# A minibinder for the cyclin-dependent kinases regulatory subunit

The starting design was a helical minibinder of 94 residues, lying across strands and loops of the cyclin-dependent kinases regulatory subunit from saccharomyceta.

Target sequence: MFSNHPFQGRKLSDQERARVLEFQESIHYSPRYSDDTHEYRHVMLPKAMLKVIPSDYFNSETGTLRILTEDEWRGLGVTQSLGWEHYECHAPEPHILLFKRPLNFEAELRAAQQQQYGR

Starting binder: GEEEFLEKVREAAKKFGRAYRAGDRKLIEEYREEFLKAIEALIKNLKDESFRSEFKHQMRLLGVVSKEEFDKSSMSNREAFKEFLEKLIEKVRQ

Co-folded model of the target and the binder:
């Protein structure tokens, strides 16, 4: 909603961004699943996309993507609603990002939006 | 169809996993056989990588597998995921 904040993290160059965005339509988004406190989702990047993501987005010890900021993973072309946090690395699957969000987030966001905009 | 198959696996896993997390021995016993059948069927159809990821992650979240078990296996490699499922069968049978 508020797009005026400074970019948090390592911003892709225009050239880097153009390369990664070629894969945007091939990014796969899982259904949501939950426990008692959070909902979760995984996002799968095409394997070929990993070849064009800059090396400083990776954890060199594990070979997986490091934990990315919201600005960073949105910059890769991942498109999802507010509140999702890239929260975990999984060494066997470098192309899978694990996300979580508080279970009540949509209800709290809707309540806040109604209060802010008077809908 | 494929969607019906995956949904049956989801439901069996959710029922068993919730019982397992709660430590509810009666419900664990009640849901065990359906879950084992679902795992055995999944072993015969490993083509959906996203579902392998979802299933494994859900097993971790519901506590059926530990973080250590979760981190040692790959869901993107079909043979590794098959081994994960075979170990899961052993665990579920006790």
């Amino acid at each position: 909603m508020f797009s005026n904040h400074p970019f948090q993290g390592r911003k892709l160059s225009d050239q880097e961004r153009a390369r990664v965005l070629e894969f945007q339509e091939s990014i796969h988004y899982s259904p949501r699943y939950s426990d008692d406190t959070h909902e979760y989702r995984h996002v799968m990047l095409p394997k070929a996309m990993l070849k064009v993501i800059p090396s400083d987005y990776f954890n060199s010890e594990t070979g997986t993507l490091r934990i990315l900021t919201e600005d960073e993973w949105r910059g890769l072309g991942v498109t999802q609603s507010l509140g999702w946090e890239h929260y975990e690395c999984h060494a066997p699957e470098p192309h899978i990002l694990l996300f979580k969000r508080p279970l009540n987030f949509e209800a709290e966001l809707r309540a806040a939006q109604q209060q802010q905009y008077g809908r | 169809g494929e969607e019906e198959f995956l949904e049956k696996v989801r439901e069996a896993a959710k029922k068993f996993g919730r019982a397992y997390r709660a430590g509810d021995r009666k419900l664990i016993e009640e849901y065990r056989e359906e879950f084992l059948k679902a795992i055995e069927a999944l072993i015969k159809n490993l083509k959906d990588e996203s579902f392998r990821s979802e299933f494994k992650h859900q097993m971790r979240l519901l506590g059926v597998v530990s973080k250590e078990e979760f981190d040692k296996s790959s869901m993107s490699n079909r043979e590794a995921f098959k081994e994960f499922l075979e170990k899961l069968i052993e665990k579920v049978r006790q």

The structures were modelled, so every contact and binding effect here is a prediction rather than a measurement.

Binder helix 3 supplied much of the interface, running from target M44 and H95, past H42, to Y33 and Y40. Helix 4 and the following loop met target E88, H90 and E93, while helix 1 reached target D36.

## 1. K56S

Binder K56, on helix 3, lay against target H90 and hydrogen-bonded to it. The K56S mutant was predicted to bind far more weakly than the start. It could not be placed reliably on the target, perhaps because serine was too short to reach the histidine.

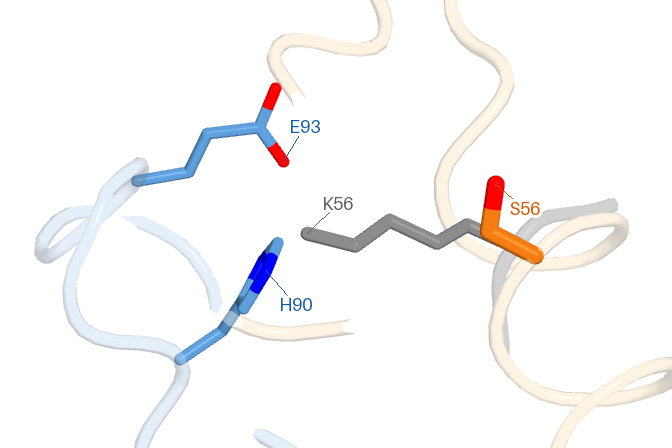
K56S near target H90 and E93, with the old side chain gray, the new one orange and target residues blue. These views use one predicted model apiece and draw its polar contacts as dashes; some don't hold up in repeat predictions, and the text doesn't count them.

## 2. L61A

Further along helix 3, binder L61 rested on target Y33 and Y40. L61A gave a worse binder in the prediction. No dependable binding arrangement emerged, but alanine would presumably leave those aromatic rings poorly covered.

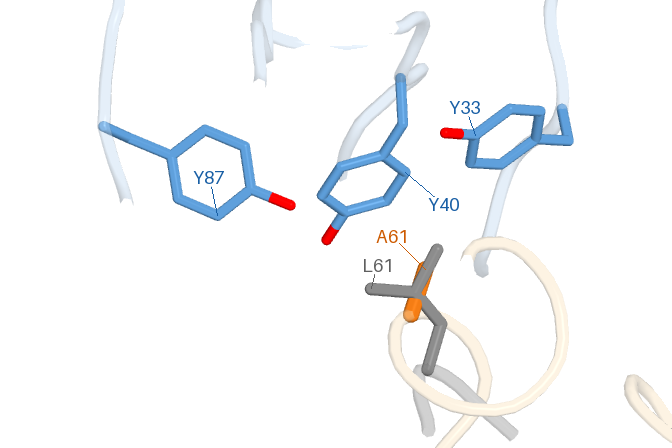
L61A with target Y33, Y40 and Y87.

## 3. S53F

Binder S53, also on helix 3, touched target H42. S53F was expected to strengthen the complex, and it became the running best. Phenylalanine kept H42 and reached target H90, E93, I96 and L98, probably filling a partly hydrophobic space that serine had left open. Binder K56 gained a salt bridge to target E93, although the binder's loop lost some contact there.

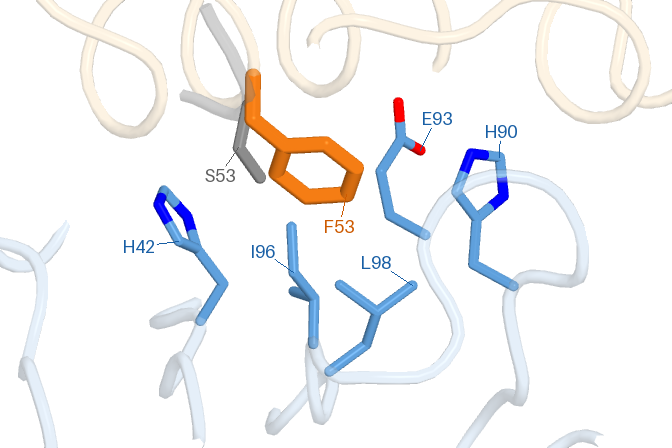
S53F among target H42, H90, E93, I96 and L98.

## 4. R10K

On helix 1, binder R10 hydrogen-bonded to the backbone of target S34. The R10K mutant was about level with the running best in predicted binding and was not kept. Lysine made no lasting contact, suggesting that the bond had contributed little.

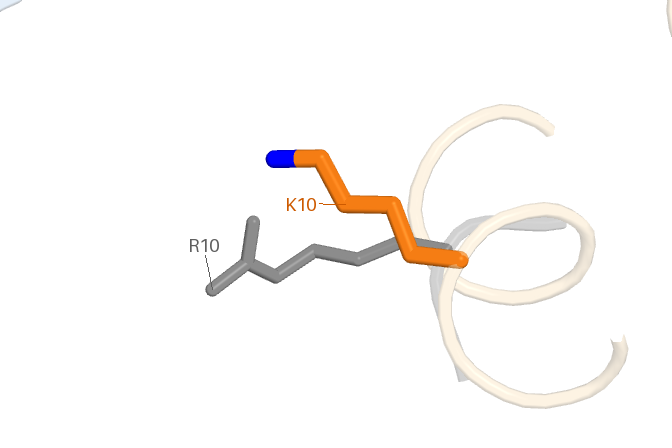
R10K, with the old binder laid onto the new pose.

## 5. K56Y

Binder K56 now linked target H90 and E93 through a hydrogen bond and a salt bridge. K56Y made a worse binder, as modelled. Tyrosine only grazed H90, and binder F53 lost contact with E93. New backbone hydrogen bonds from the binder's loop apparently could not replace a flexible, positively charged side chain.

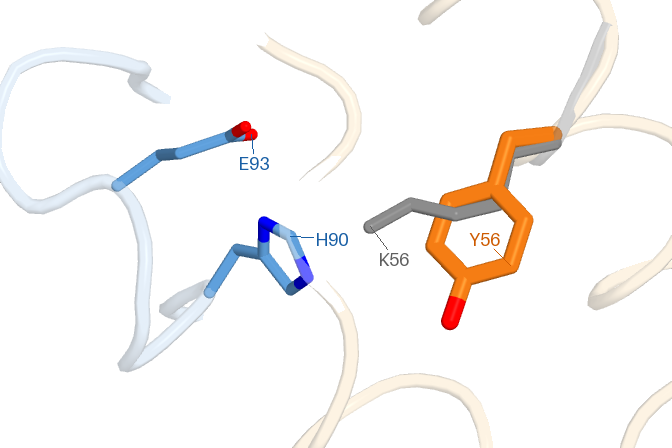
K56Y beside target H90 and E93.

## 6. S50Y and F70T

Binder S50, on helix 3, hydrogen-bonded to target H28 and H42, while binder F70, on helix 4, leaned on target H90 and L98. Together, S50Y and F70T were expected to weaken the complex greatly. The mutant had no convincing position on the target. Tyrosine may have crowded the histidines, or threonine may have sacrificed packing; the effects could not be separated.

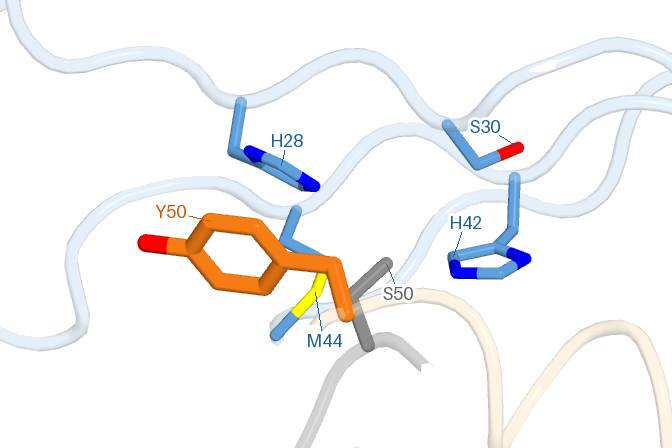
S50Y, laid onto the earlier design's pose, with target H28, S30, H42 and M44.

## 7. E49V

Early in helix 3, binder E49 touched target M44 and hydrogen-bonded to H95. The E49V mutant was computed to bind more weakly than the running best. Valine held no steady contact, and neighbouring binder S50 lost its hold on target H28 and its backbone bond to H42. A short, branched side chain probably lacked the reach to secure this end.

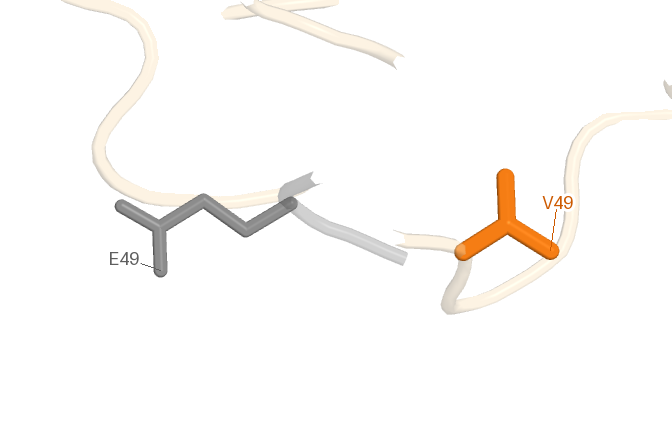
E49V, with the old binder laid onto the new pose.

## 8. F53H

Binder F53 sat among target H42, H90, E93, I96 and L98. F53H yielded a poorer predicted binder. Histidine picked up target M44 but lost H90 and L98, and its smaller, more polar ring likely suited the hydrophobic strand residues less well.

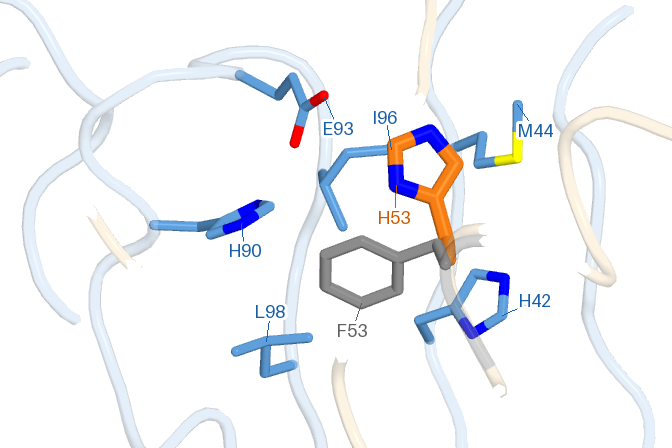
F53H with target H42, M44, H90, E93, I96 and L98.

## 9. F70N

Binder F70 covered target H90 and L98. Swapping it for asparagine was expected to weaken the complex. N70 merely brushed target H90 and P92 and no longer reached L98, which suggests that the position needed nonpolar bulk.

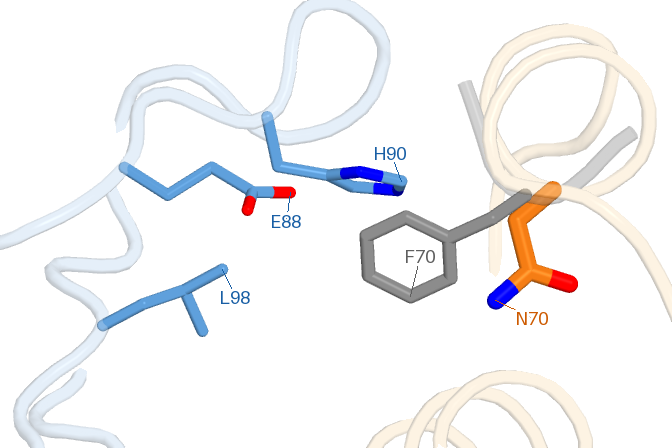
F70N near target E88, H90 and L98.

## 10. S73R

Binder S73, in the loop after helix 4, made only glancing contact with target H90, P92 and E93. The S73R mutant was predicted to be weaker than the running best. Arginine skimmed P92 and E93 without forming a salt bridge, and binder S74 settled against P92. These contacts did not explain the loss.

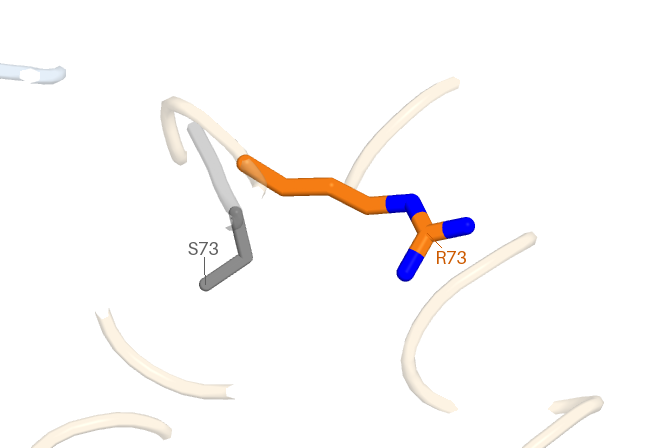
Close-up of the S73R swap.

## 11. F53M

The ring of binder F53 spanned target H42, I96 and L98 on the strands and H90 and E93 on a loop. F53M produced a worse binder in the calculation. Methionine retained H42, H90 and I96 but gave up E93 and L98. Hydrophobicity alone seemed insufficient without phenylalanine's broad, rigid face.

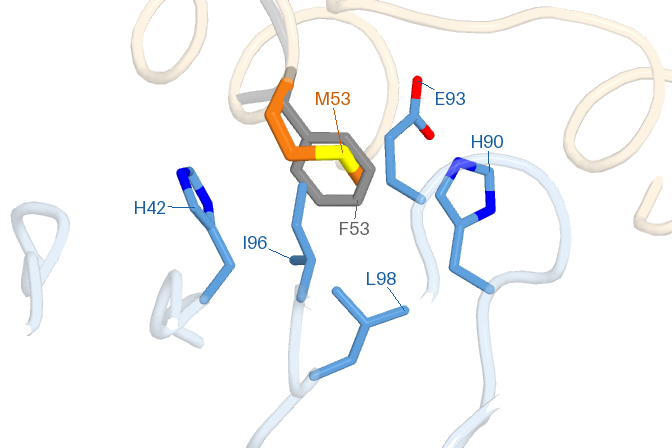
F53M among target H42, H90, E93, I96 and L98.

## 12. H57F and S74H

Binder H57, on helix 3, hydrogen-bonded to target Y33 and Y87 and lay against Y33 and Y40; binder loop residue S74 bonded to target E93. H57F with S74H was expected to weaken the complex severely. No reliable placement was found. Phenylalanine cannot make histidine's hydrogen bonds, a plausible cause, but neither swap was tried alone.

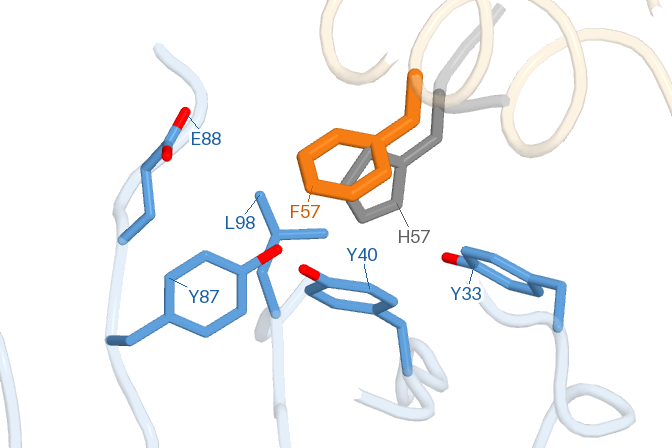
H57F with target Y33, Y40, Y87, E88 and L98.

## 13. E54F

Binder E54, on helix 3, rested against target Y33. The E54F mutant was modelled as a far weaker binder than the running best. Phenylalanine still touched Y33 and nothing changed elsewhere, so the contacts left this large drop unexplained.

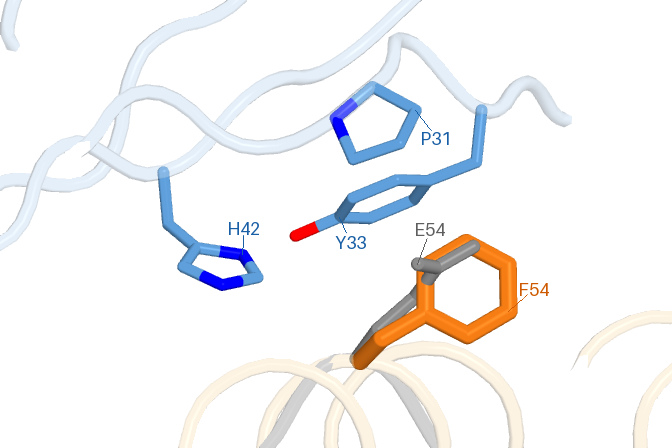
E54F near target P31, Y33 and H42.

## 14. E49W

Binder E49 still met target M44 and hydrogen-bonded to H95. E49W gave a far better predicted binder and joined S53F in the running best. Tryptophan lay against target M44, E93 and H95 and hydrogen-bonded to E93. Its broad ring and NH donor probably suited this mixed surface, and removing a negative charge near E93 may have helped. Elsewhere, binder R18 gained a salt bridge to target D36, while binder K56 lost its bonds to target H90 and E93.

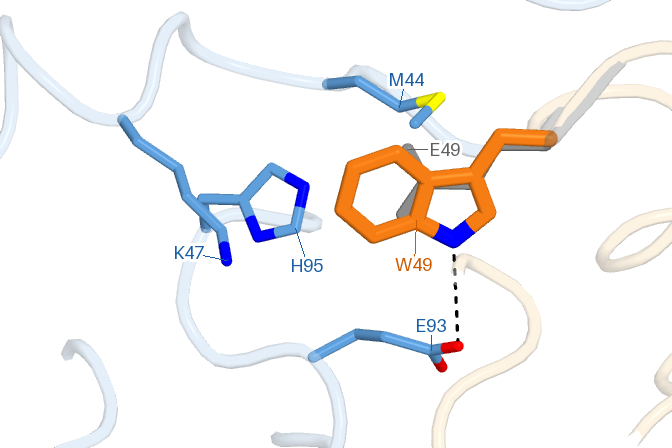
E49W with target M44, K47, E93 and H95.

## 15. L61I

Binder L61 lay on target Y33 and Y40. L61I was expected to weaken this complex greatly. Isoleucine kept those tyrosines, but at the helix's other end binder W49 lost target M44 and E93, even as binder K56 regained its bonds. Branching close to the backbone may have shifted how the helix sat in this particular design.

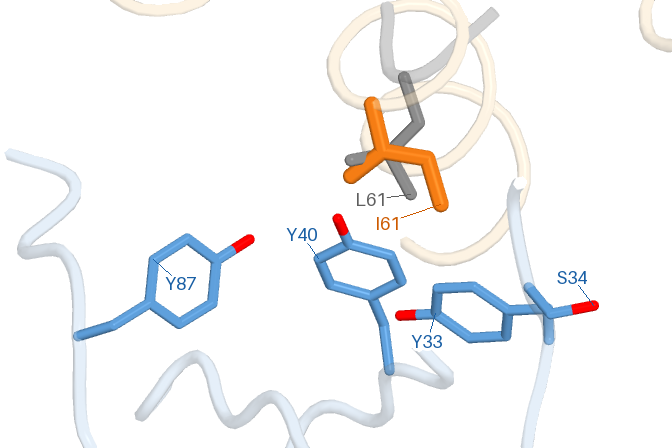
L61I beside target Y33, S34, Y40 and Y87.

## 16. M75S

Binder loop residue M75 made a backbone hydrogen bond to target E93. The M75S mutant fell below the running best in predicted binding. Serine kept that bond and added one from its side chain, but binder R18, Q58 and L62 lost contacts with target D36, S34 and D35, respectively. Those distant losses may have outweighed the local gain.

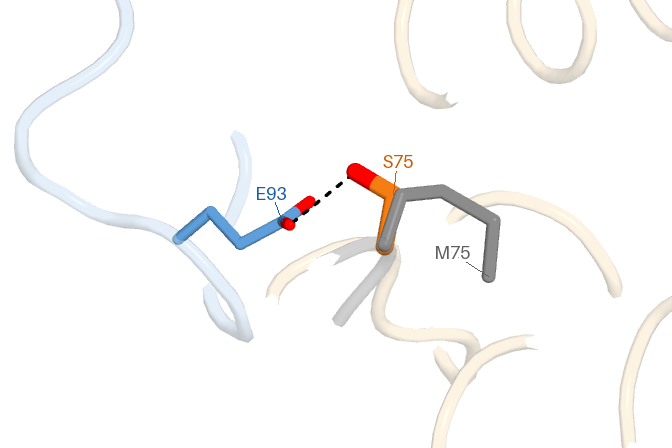
M75S beside target E93.

## 17. R18L

On helix 1, binder R18 formed a salt bridge with target D36. R18L brought essentially no change in computed binding, and the running best stood. Leucine rested against D36, apparently a fair exchange for the charge pair.

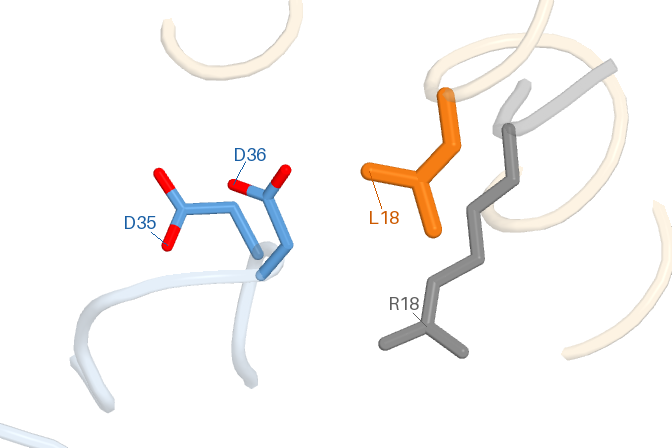
R18L near target D35 and D36.

## 18. R18L and L61I

Binder R18 paired with target D36, and binder L61 covered target Y33 and Y40. R18L with L61I was expected to strengthen the complex, and both swaps entered the running best. L18 touched D36, while I61 kept the tyrosines and added target D35. Binder K14 and R21 also closed against D35, and binder K56 recovered its bond to target H90.

Separately, R18L had been neutral and L61I very unfavorable, so the gain belonged to the pair. Perhaps leucine let the target's acidic loop settle closer, accommodating isoleucine without disturbing binder W49.

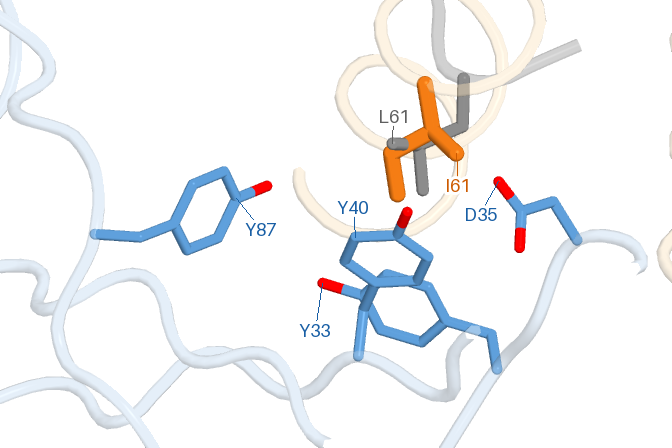
L61I with target Y33, D35, Y40 and Y87.

## 19. I61D

Binder I61 was nestled against target Y33, D35 and Y40. The I61D mutant was predicted to bind far more weakly than the running best. Its position on the target was uncertain. Aspartate would remove nonpolar surface from the tyrosines and bring negative charge toward D35, both likely penalties.

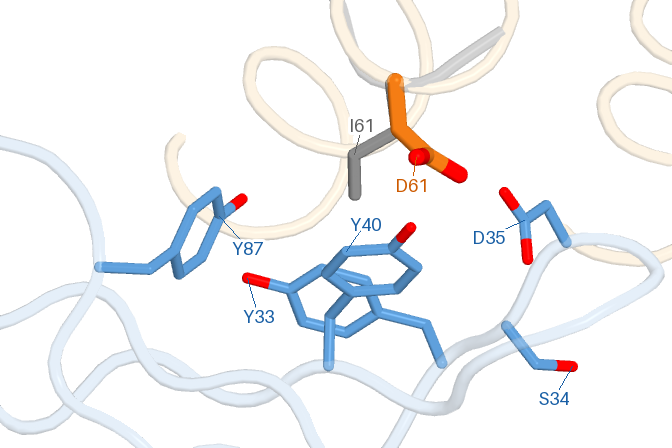
I61D, laid onto the earlier design's pose, with target Y33, S34, D35, Y40 and Y87.

## What this target wants from a binder

The best design overall was mutant 18, carrying R18L, E49W, S53F and L61I. It had a confidently modelled interface and was predicted to bind far better than the start.

Final binder: GEEEFLEKVREAAKKFGLAYRAGDRKLIEEYREEFLKAIEALIKNLKDWSFRFEFKHQMRILGVVSKEEFDKSSMSNREAFKEFLEKLIEKVRQ

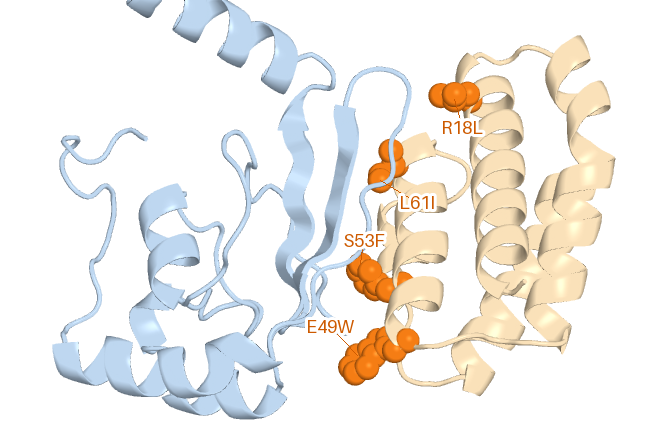
The final complex, with the target pale blue, the binder pale orange and side chains that differ from the start as orange spheres.

The predictions favor an interface carried by binder helix 3, with large rings over the target's strands and adjoining loop. They prefer tryptophan at binder 49, against target M44, E93 and H95, and phenylalanine at binder 53, reaching from target H42 to L98, where serine, histidine and methionine did less well. On helix 4, binder F70 adds cover over target H90 and L98.

Binder 61 appears to need a sizeable aliphatic side chain against target Y33 and Y40, with isoleucine favored only alongside binder L18. Among polar positions, the predictions support keeping binder K56 near target H90 and binder E54 by target Y33. The hydrogen bonds of binder S50 and H57 also look worth preserving, though that evidence came only from paired swaps.

The models argue against trimming binder 49, 56, 61 or 70, placing an acid at 61, or making the loop swaps S73R and M75S. Nor do they reward rings everywhere: phenylalanine at binder 54 and tyrosine at 56 both lowered predicted binding. A swap is best judged across the whole interface, since keeping or adding a local contact sometimes came with losses far away.